The target is a bacterial polymerase nucleotidyl transferase domain-containing protein.

Target sequence: MDIEIYLKEAVRRIIEKFNPEKIILFGSYAYGQPTADSDMDLMVIMNTEEKPHKRAVPLRKALKGIGIPKDIIVKTPEEFDRFKNIVGTVIYPAAHKGKVLYERR

Starting nanobody sequence: EVQLVESGGGLVQPGGSLTLSCAASGFTVDDYIMAWYRQAPGKKRELVAAIGLFGATKYMDSVKGRFTISRDNAKNSVYLQMNSLRAEDTAVYYCARLDIVRPGAISWGQGTLVTVSS

In silico complex, binder last:
Amino acid sequence: MDIEIYLKEAVRRIIEKFNPEKIILFGSYAYGQPTADSDMDLMVIMNTEEKPHKRAVPLRKALKGIGIPKDIIVKTPEEFDRFKNIVGTVIYPAAHKGKVLYERR
Amino acid sequence: EVQLVESGGGLVQPGGSLTLSCAASGFTVDDYIMAWYRQAPGKKRELVAAIGLFGATKYMDSVKGRFTISRDNAKNSVYLQMNSLRAEDTAVYYCARLDIVRPGAISWGQGTLVTVSS
């Protein structure tokens, strides 16, 4: 499976519509053993006023039609900086073992 | 603070070898696409070699078989082994980190000069 084609398209759409600060691939595709059923796990760092569980809805709509299962987590830059060194959070492995697909200059 | 510091440049005879090093701080080299570029006097900066997020390597045609890019996560460093050097390889060599979607680099080092001359 050519995950990079899916990653490039997902990143392009997210940049165009949401102007994020950073996009990180985490989970099994980044540092695990992915299977055919594995999700493309993306952490998107962006400013947002939405409640955490609603943040990903517009991103999932934007990524509709990409032919791989996706899991999207949105964190604000403040949340990312606060928790990136705290073991036990989802942010910690994304920050330390994730693959950085995009970082705004 | 992100820094990329190149070393290992110098004067070498044609056919010789050099190893360039890029010490990184402020980020982990394994988390980014990393690359070496070079710029000869009066020419545009060009991609020499890259190592992708999943370890795949890519080289410009003129250096294939002669140059090898690698990284060492324990030392947080990226290397360019240059063998069978030619006069045309004379340039300032830059370490860079990249993203997946656009050309050019997120950040650059200061560069290290490689001169291939008799």

All structures and outcomes here come from computation, and none is measured in the laboratory.

## Mutant 1: Y32H

We try Y to H at position 32, in the binder's CDR1, and predicted binding drops. Histidine offers a smaller, more polar ring, but neither design can be placed reliably on the target, so contacts cannot explain the drop. The starting design remains the reference, meaning the best design so far.

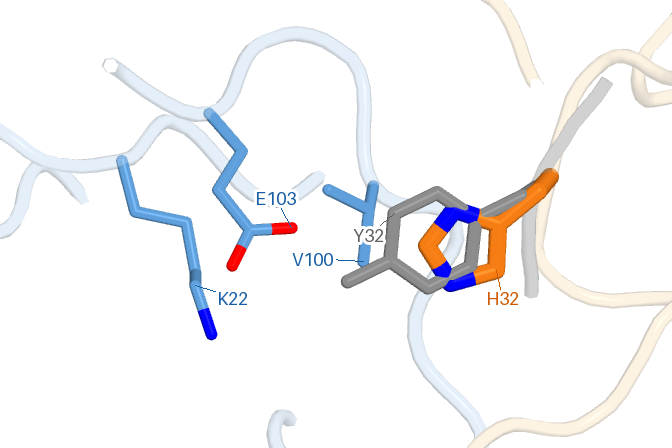
The Y32H swap near target K22, V100 and E103, with the old side chain gray, the new one orange and target residues blue. Only one of the repeated predictions is pictured each time, with dashes for its possible hydrogen bonds; a bond that most other predictions lack is treated as absent in the text.

## Mutant 2: I106L

Swapping I to L at position 106, in CDR3, seems to enhance predicted affinity greatly. The binder now takes a well-defined pose, with its L106 resting against target E103. Both side chains are hydrophobic and equal in size, so the likely difference is shape: leucine branches one carbon farther from the backbone. This mutant becomes the reference.

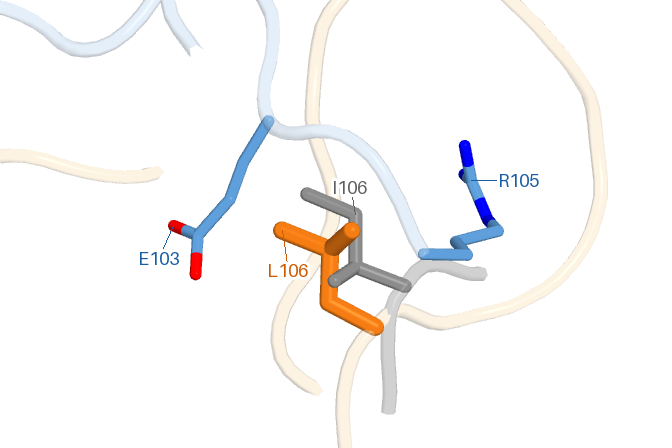
The I106L swap with target E103 and R105.

## Mutant 3: P103L

When P to L at position 103 is introduced into the reference, modelled binding declines. This CDR3 proline only grazes target R105, and leucine finds no lasting contact. A close approach between the positive charges of binder R102 and target R105 also disappears, without rescuing the mutant. Proline may help by restraining the loop, and it stays.

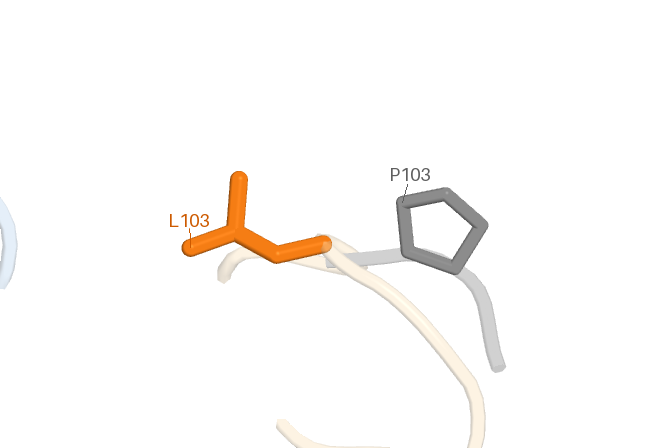
The P103L swap, with no target residue close enough to draw.

## Mutant 4: L106V

With L to V at position 106, the binder ranks far below the reference in predicted binding. Leucine lies against target E103, whereas valine leaves the pose uncertain. Valine branches next to the backbone, as the original isoleucine does, which supports the idea that shape matters here.

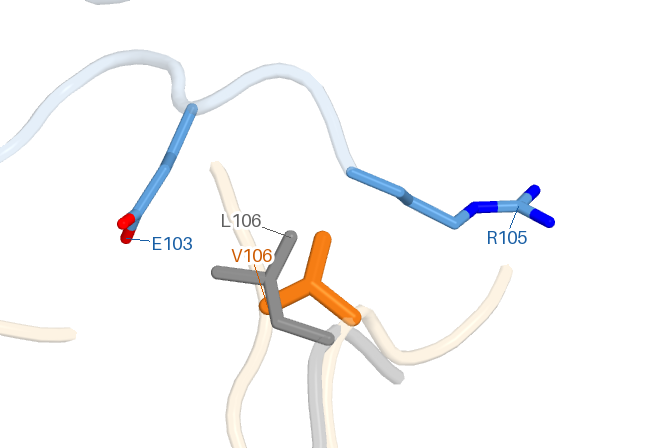
The L106V swap with target E103 and R105.

## Mutant 5: L53Q

The mutant with L to Q at position 53, in CDR2, shows poorer predicted binding. Both side chains lie against target K99. Glutamine adds a hydrogen bond to the backbone of target V100, and binder D99 gains contact with target L101. The new bond may not repay the cost of stripping water from a polar amide.

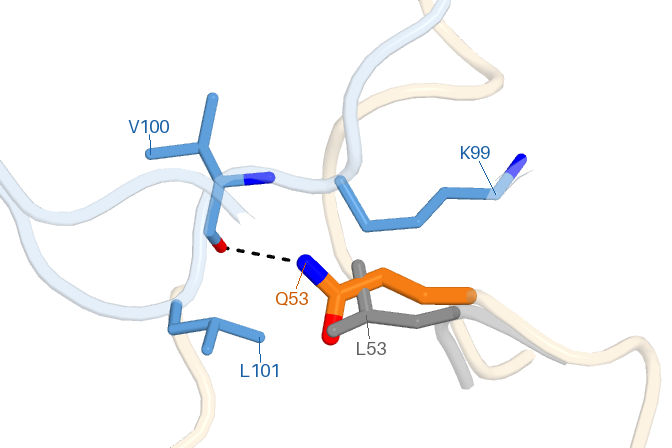
The L53Q swap with target K99, V100 and L101.

## Mutant 6: L106Y

As long as it carries L to Y at position 106, the binder is expected to underperform the reference by a wide margin. No dependable pose remains. A rigid aromatic ring probably fits poorly where leucine meets target E103.

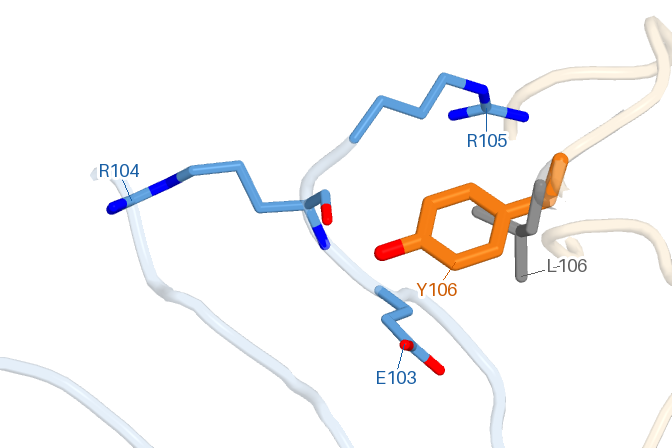
The L106Y swap laid onto the reference pose, with target E103, R104 and R105.

## Mutant 7: I100E

We try I to E at position 100, in CDR3, and computed binding drops sharply. Isoleucine nestles against target L7 and K8 on a helix and L101 on a strand, and its backbone hydrogen-bonds to that of L101. With glutamate the pose becomes uncertain, plausibly because this largely nonpolar patch is a costly place to bury a charge.

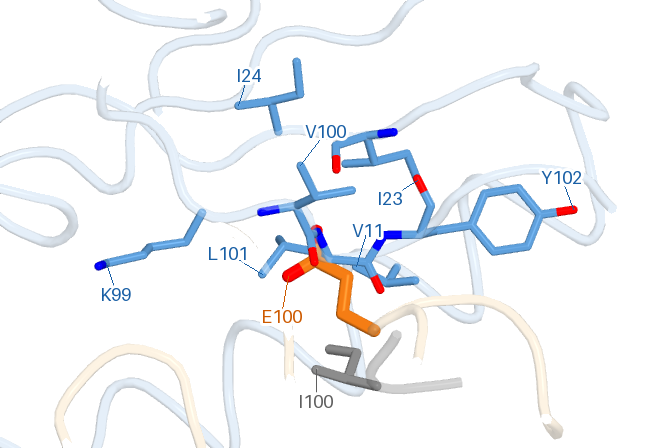
The I100E swap laid onto the reference pose, with target residues including V11, V100, L101 and Y102.

## Mutant 8: L106R

Swapping L to R at position 106 seems to diminish predicted affinity severely. Arginine could in principle pair with target E103, which leucine touches, yet the mutant has no reliable placement. A compact nonpolar fit appears to matter more here than an opposite charge.

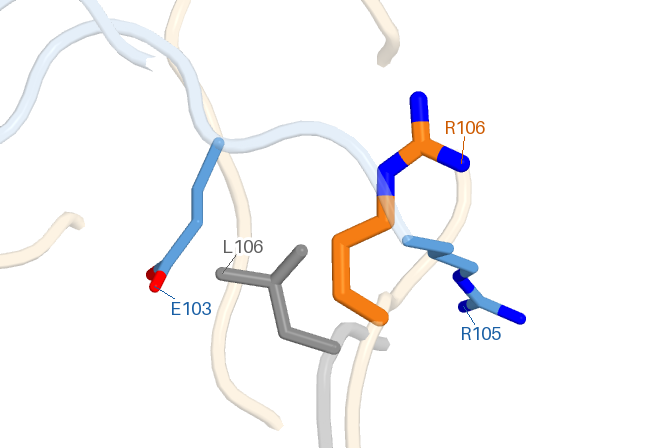
The L106R swap with target E103 and R105.

## Mutant 9: I100Y

When I to Y at position 100 enters the reference, modelled binding declines. Tyrosine keeps the contacts with target L7, K8 and L101, including the backbone bond. It also reaches target E4 and hydrogen-bonds to its backbone. These contacts do not explain the decline, though the larger ring may fit less comfortably than isoleucine.

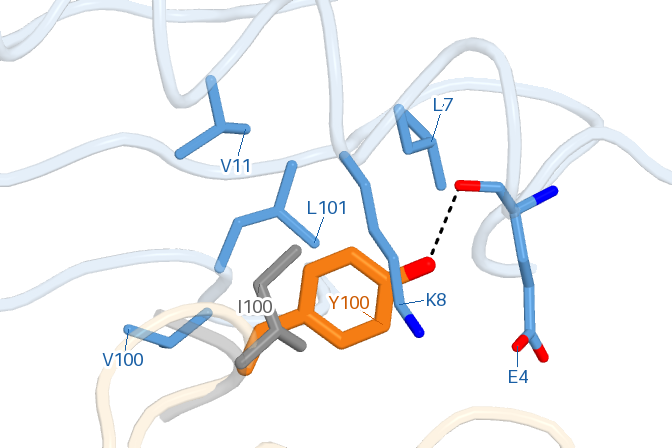
The I100Y swap with target residues including E4, L7, K8 and L101.

## Mutant 10: I100D

With I to D at position 100, the binder is predicted to rank far below the reference. Isoleucine's fit against target L7, K8 and L101 gives way to an uncertain pose. Two acids of different lengths behave alike, which points to charge as the problem.

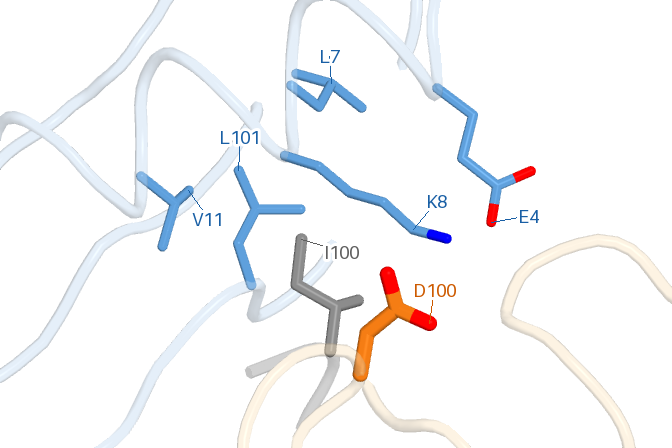
The I100D swap laid onto the reference pose, with target E4, L7, K8, V11 and L101.

## Mutant 11: L106W

The mutant with L to W at position 106 shows much poorer computed binding and cannot be positioned with confidence. Tryptophan is probably too bulky for leucine's place beside target E103. Smaller, larger and differently branched residues all fall well short, suggesting a narrow shape requirement.

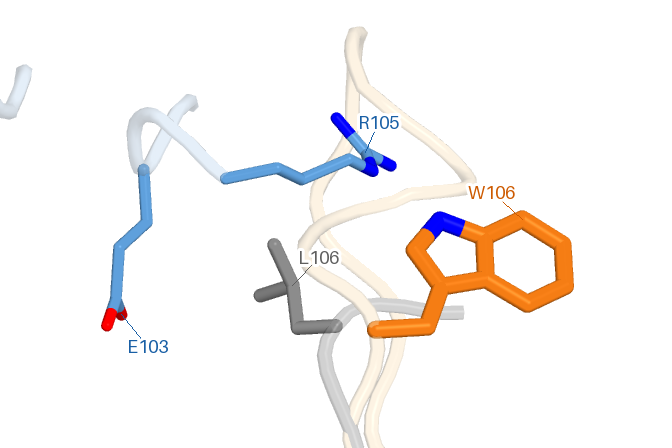
The L106W swap laid onto the reference pose, with target E103 and R105.

## Mutant 12: D30E

Carrying D to E at position 30, in CDR1, the binder is expected to underperform the reference. Either acid forms a salt bridge and a backbone hydrogen bond with target K99, and in the mutant, binder I100 also touches target V11. The contacts leave the loss unexplained, although a longer side chain may cost more to hold still.

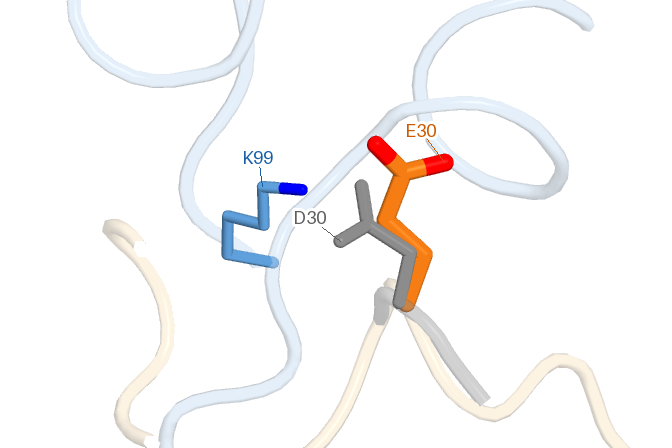
The D30E swap with target K99.

## Mutant 13: R102G

We try R to G at position 102, in CDR3, and predicted binding rises. Arginine lies against target R105, bringing two positive charges together. Glycine only brushes that residue, and binder G104 gains a backbone hydrogen bond to it. Relief of repulsion and the new bond probably both contribute. This mutant becomes the reference.

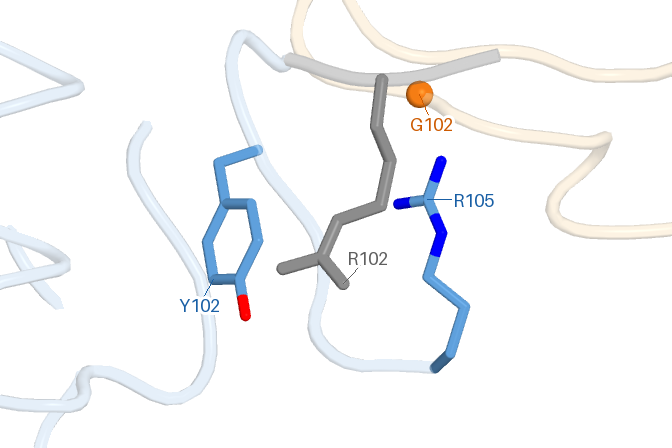
The R102G swap with target Y102 and R105.

## Mutant 14: D31N

Swapping D to N at position 31, in CDR1, seems to enhance modelled affinity. Aspartate rests against target G98, whereas asparagine hydrogen-bonds to the backbones of target H96 and G98. Both share a backbone-to-backbone bond with target V100. The likely advantage is that an amide can donate hydrogen bonds to carbonyl oxygens, which a carboxylate cannot. The swap joins L106 and G102 in the reference.

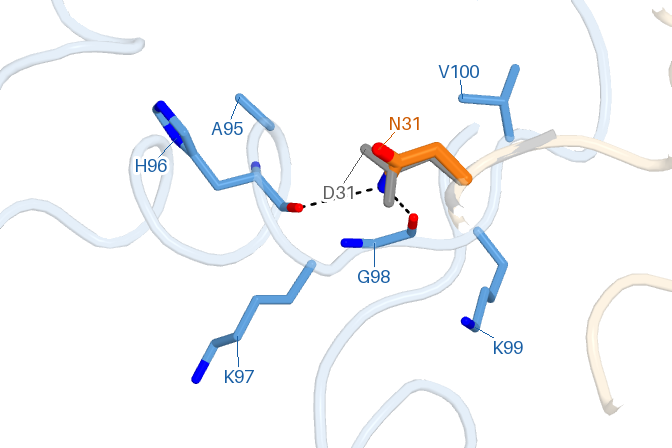
The D31N swap with target residues including H96, G98 and V100.

## Mutant 15: R97K

When R to K at position 97 is introduced into CDR3, predicted binding holds about steady. Both residues form a salt bridge with target E103, so the positive charge seems to matter more than the group carrying it. The reference keeps arginine.

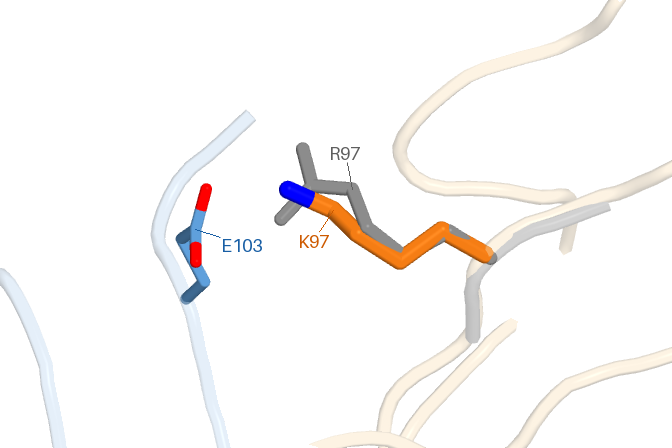
The R97K swap with target E103.

## Mutant 16: D99N

With D to N at position 99, in CDR3, the binder ranks alongside the reference in predicted binding. Asparagine keeps the contact with target Y102 and the hydrogen bond to the backbone of target E103. It gives up the contact with target L101 and the salbridge to target R105.

Elsewhere, binder V101 shifts from target Y102 to K8 and R12, binder N31 loses its bond to target G98, and binder I100 leaves target L7. The salt bridge thus appears dispensable, or else the new contacts offset its loss. The reference keeps aspartate.

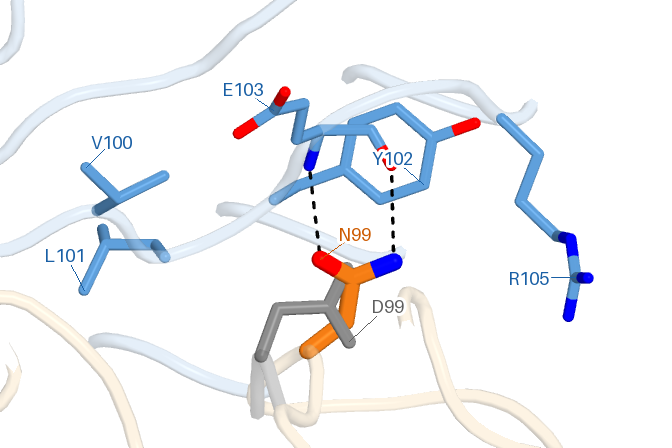
The D99N swap with target V100, L101, Y102, E103 and R105.

## Mutant 17: D99G

The mutant with D to G at position 99 shows poorer modelled binding. Glycine just skims target L101 and lacks aspartate's links to target Y102, E103 and R105. Binder V101 moves from target Y102 to K8 and V11, and binder N31 loses its bonds to target H96 and G98. Since asparagine is tolerated, position 99 probably needs a side chain that packs and hydrogen-bonds, charged or not.

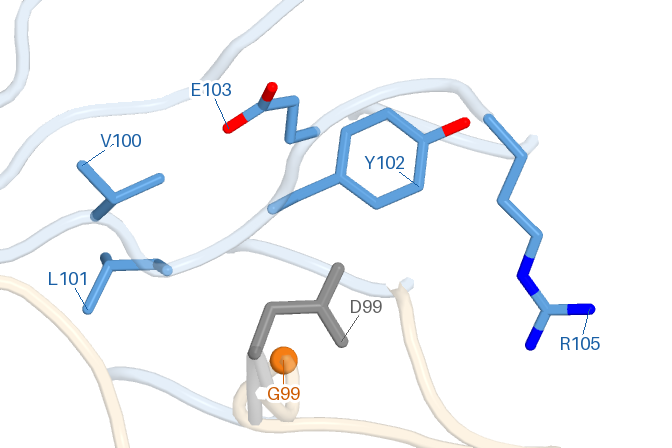
The D99G swap with target V100, L101, Y102, E103 and R105.

## Mutant 18: V101L

As long as it includes V to L at position 101, in CDR3, the binder is expected to trail the reference. Valine touches target I15 and Y102, while leucine meets target V11 instead. Binder N31 also loses its bond to target H96, and binder D99 its contact with target L101. The longer side chain may nudge the loops out of place.

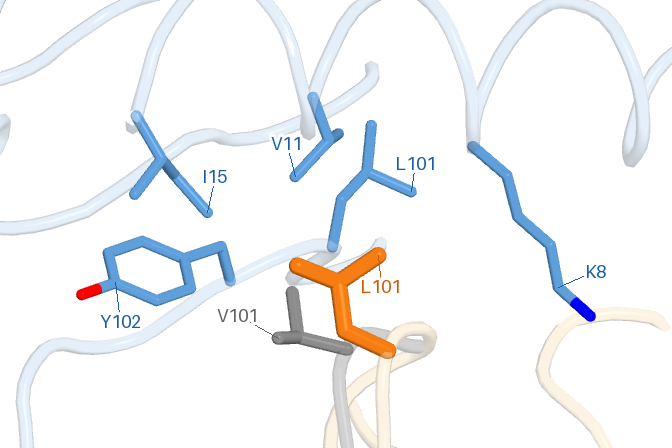
The V101L swap with target K8, V11, I15, L101 and Y102.

## Mutant 19: L53Q

We try L to Q at position 53 again, now alongside binder N31 and G102, and predicted binding drops. Glutamine once more keeps the contact with target K99 and adds a bond to the backbone of target V100. The same result in two backgrounds suggests that nonpolar packing is worth more here than the extra hydrogen bond.

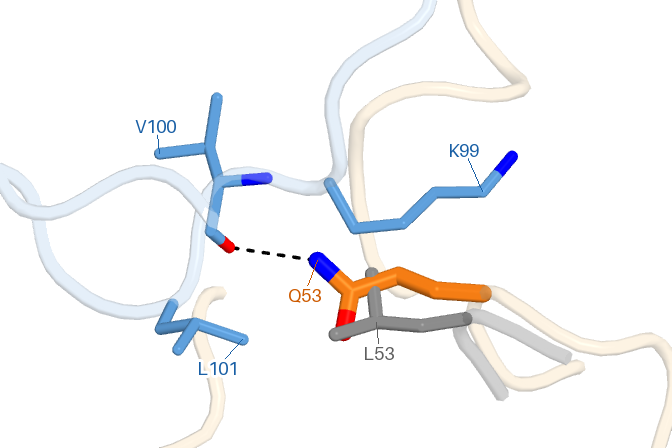
The L53Q swap with target K99, V100 and L101.

## The resulting design

The best design combines I to L at position 106, R to G at position 102 and D to N at position 31. It ranks far above the start in predicted binding, and its interface is modelled with confidence.

Final sequence: EVQLVESGGGLVQPGGSLTLSCAASGFTVDNYIMAWYRQAPGKKRELVAAIGLFGATKYMDSVKGRFTISRDNAKNSVYLQMNSLRAEDTAVYYCARLDIVGPGALSWGQGTLVTVSS

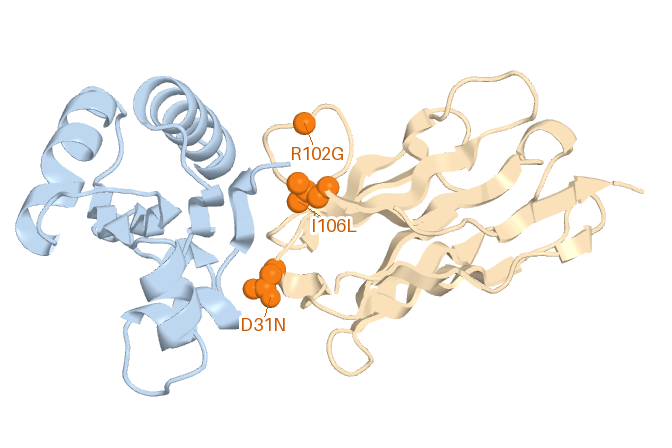
The whole final complex, with the target pale blue, the binder pale orange and the side chains that differ from the start as orange spheres.

## What the target wants

The predictions favor a binder that follows the target from H96 to R105 and sets nonpolar side chains against the neighbouring helix. In CDR3, they favor leucine at 106 against target E103 and R105, isoleucine at 100 against target L7, K8, V11 and L101, and valine at 101 against target I15 and Y102. In CDR2, they favor leucine at 53 beside target K99. Binder F54 covers target I3, E4, L7 and L25, though no swap tests it.

Among the polar contacts, the predictions favor aspartate at 30 for target K99, asparagine at 31 for the target backbone, and tyrosine at 32, which touches target V100 and hydrogen-bonds to E103. Position 97 accepts arginine or lysine, and position 99 accepts aspartate or asparagine. Near target R105, glycine at 102 and proline at 103 are preferred, with binder G104 supplying a backbone hydrogen bond.

The largest predicted penalties come from an acid at binder position 100 or any tested replacement for leucine at 106. The predictions also disfavor arginine at 102, removing the side chain at 99, and larger residues at 30, 100 or 101. An added hydrogen bond is not enough to justify a swap, as glutamine at 53 and tyrosine at 100 both show.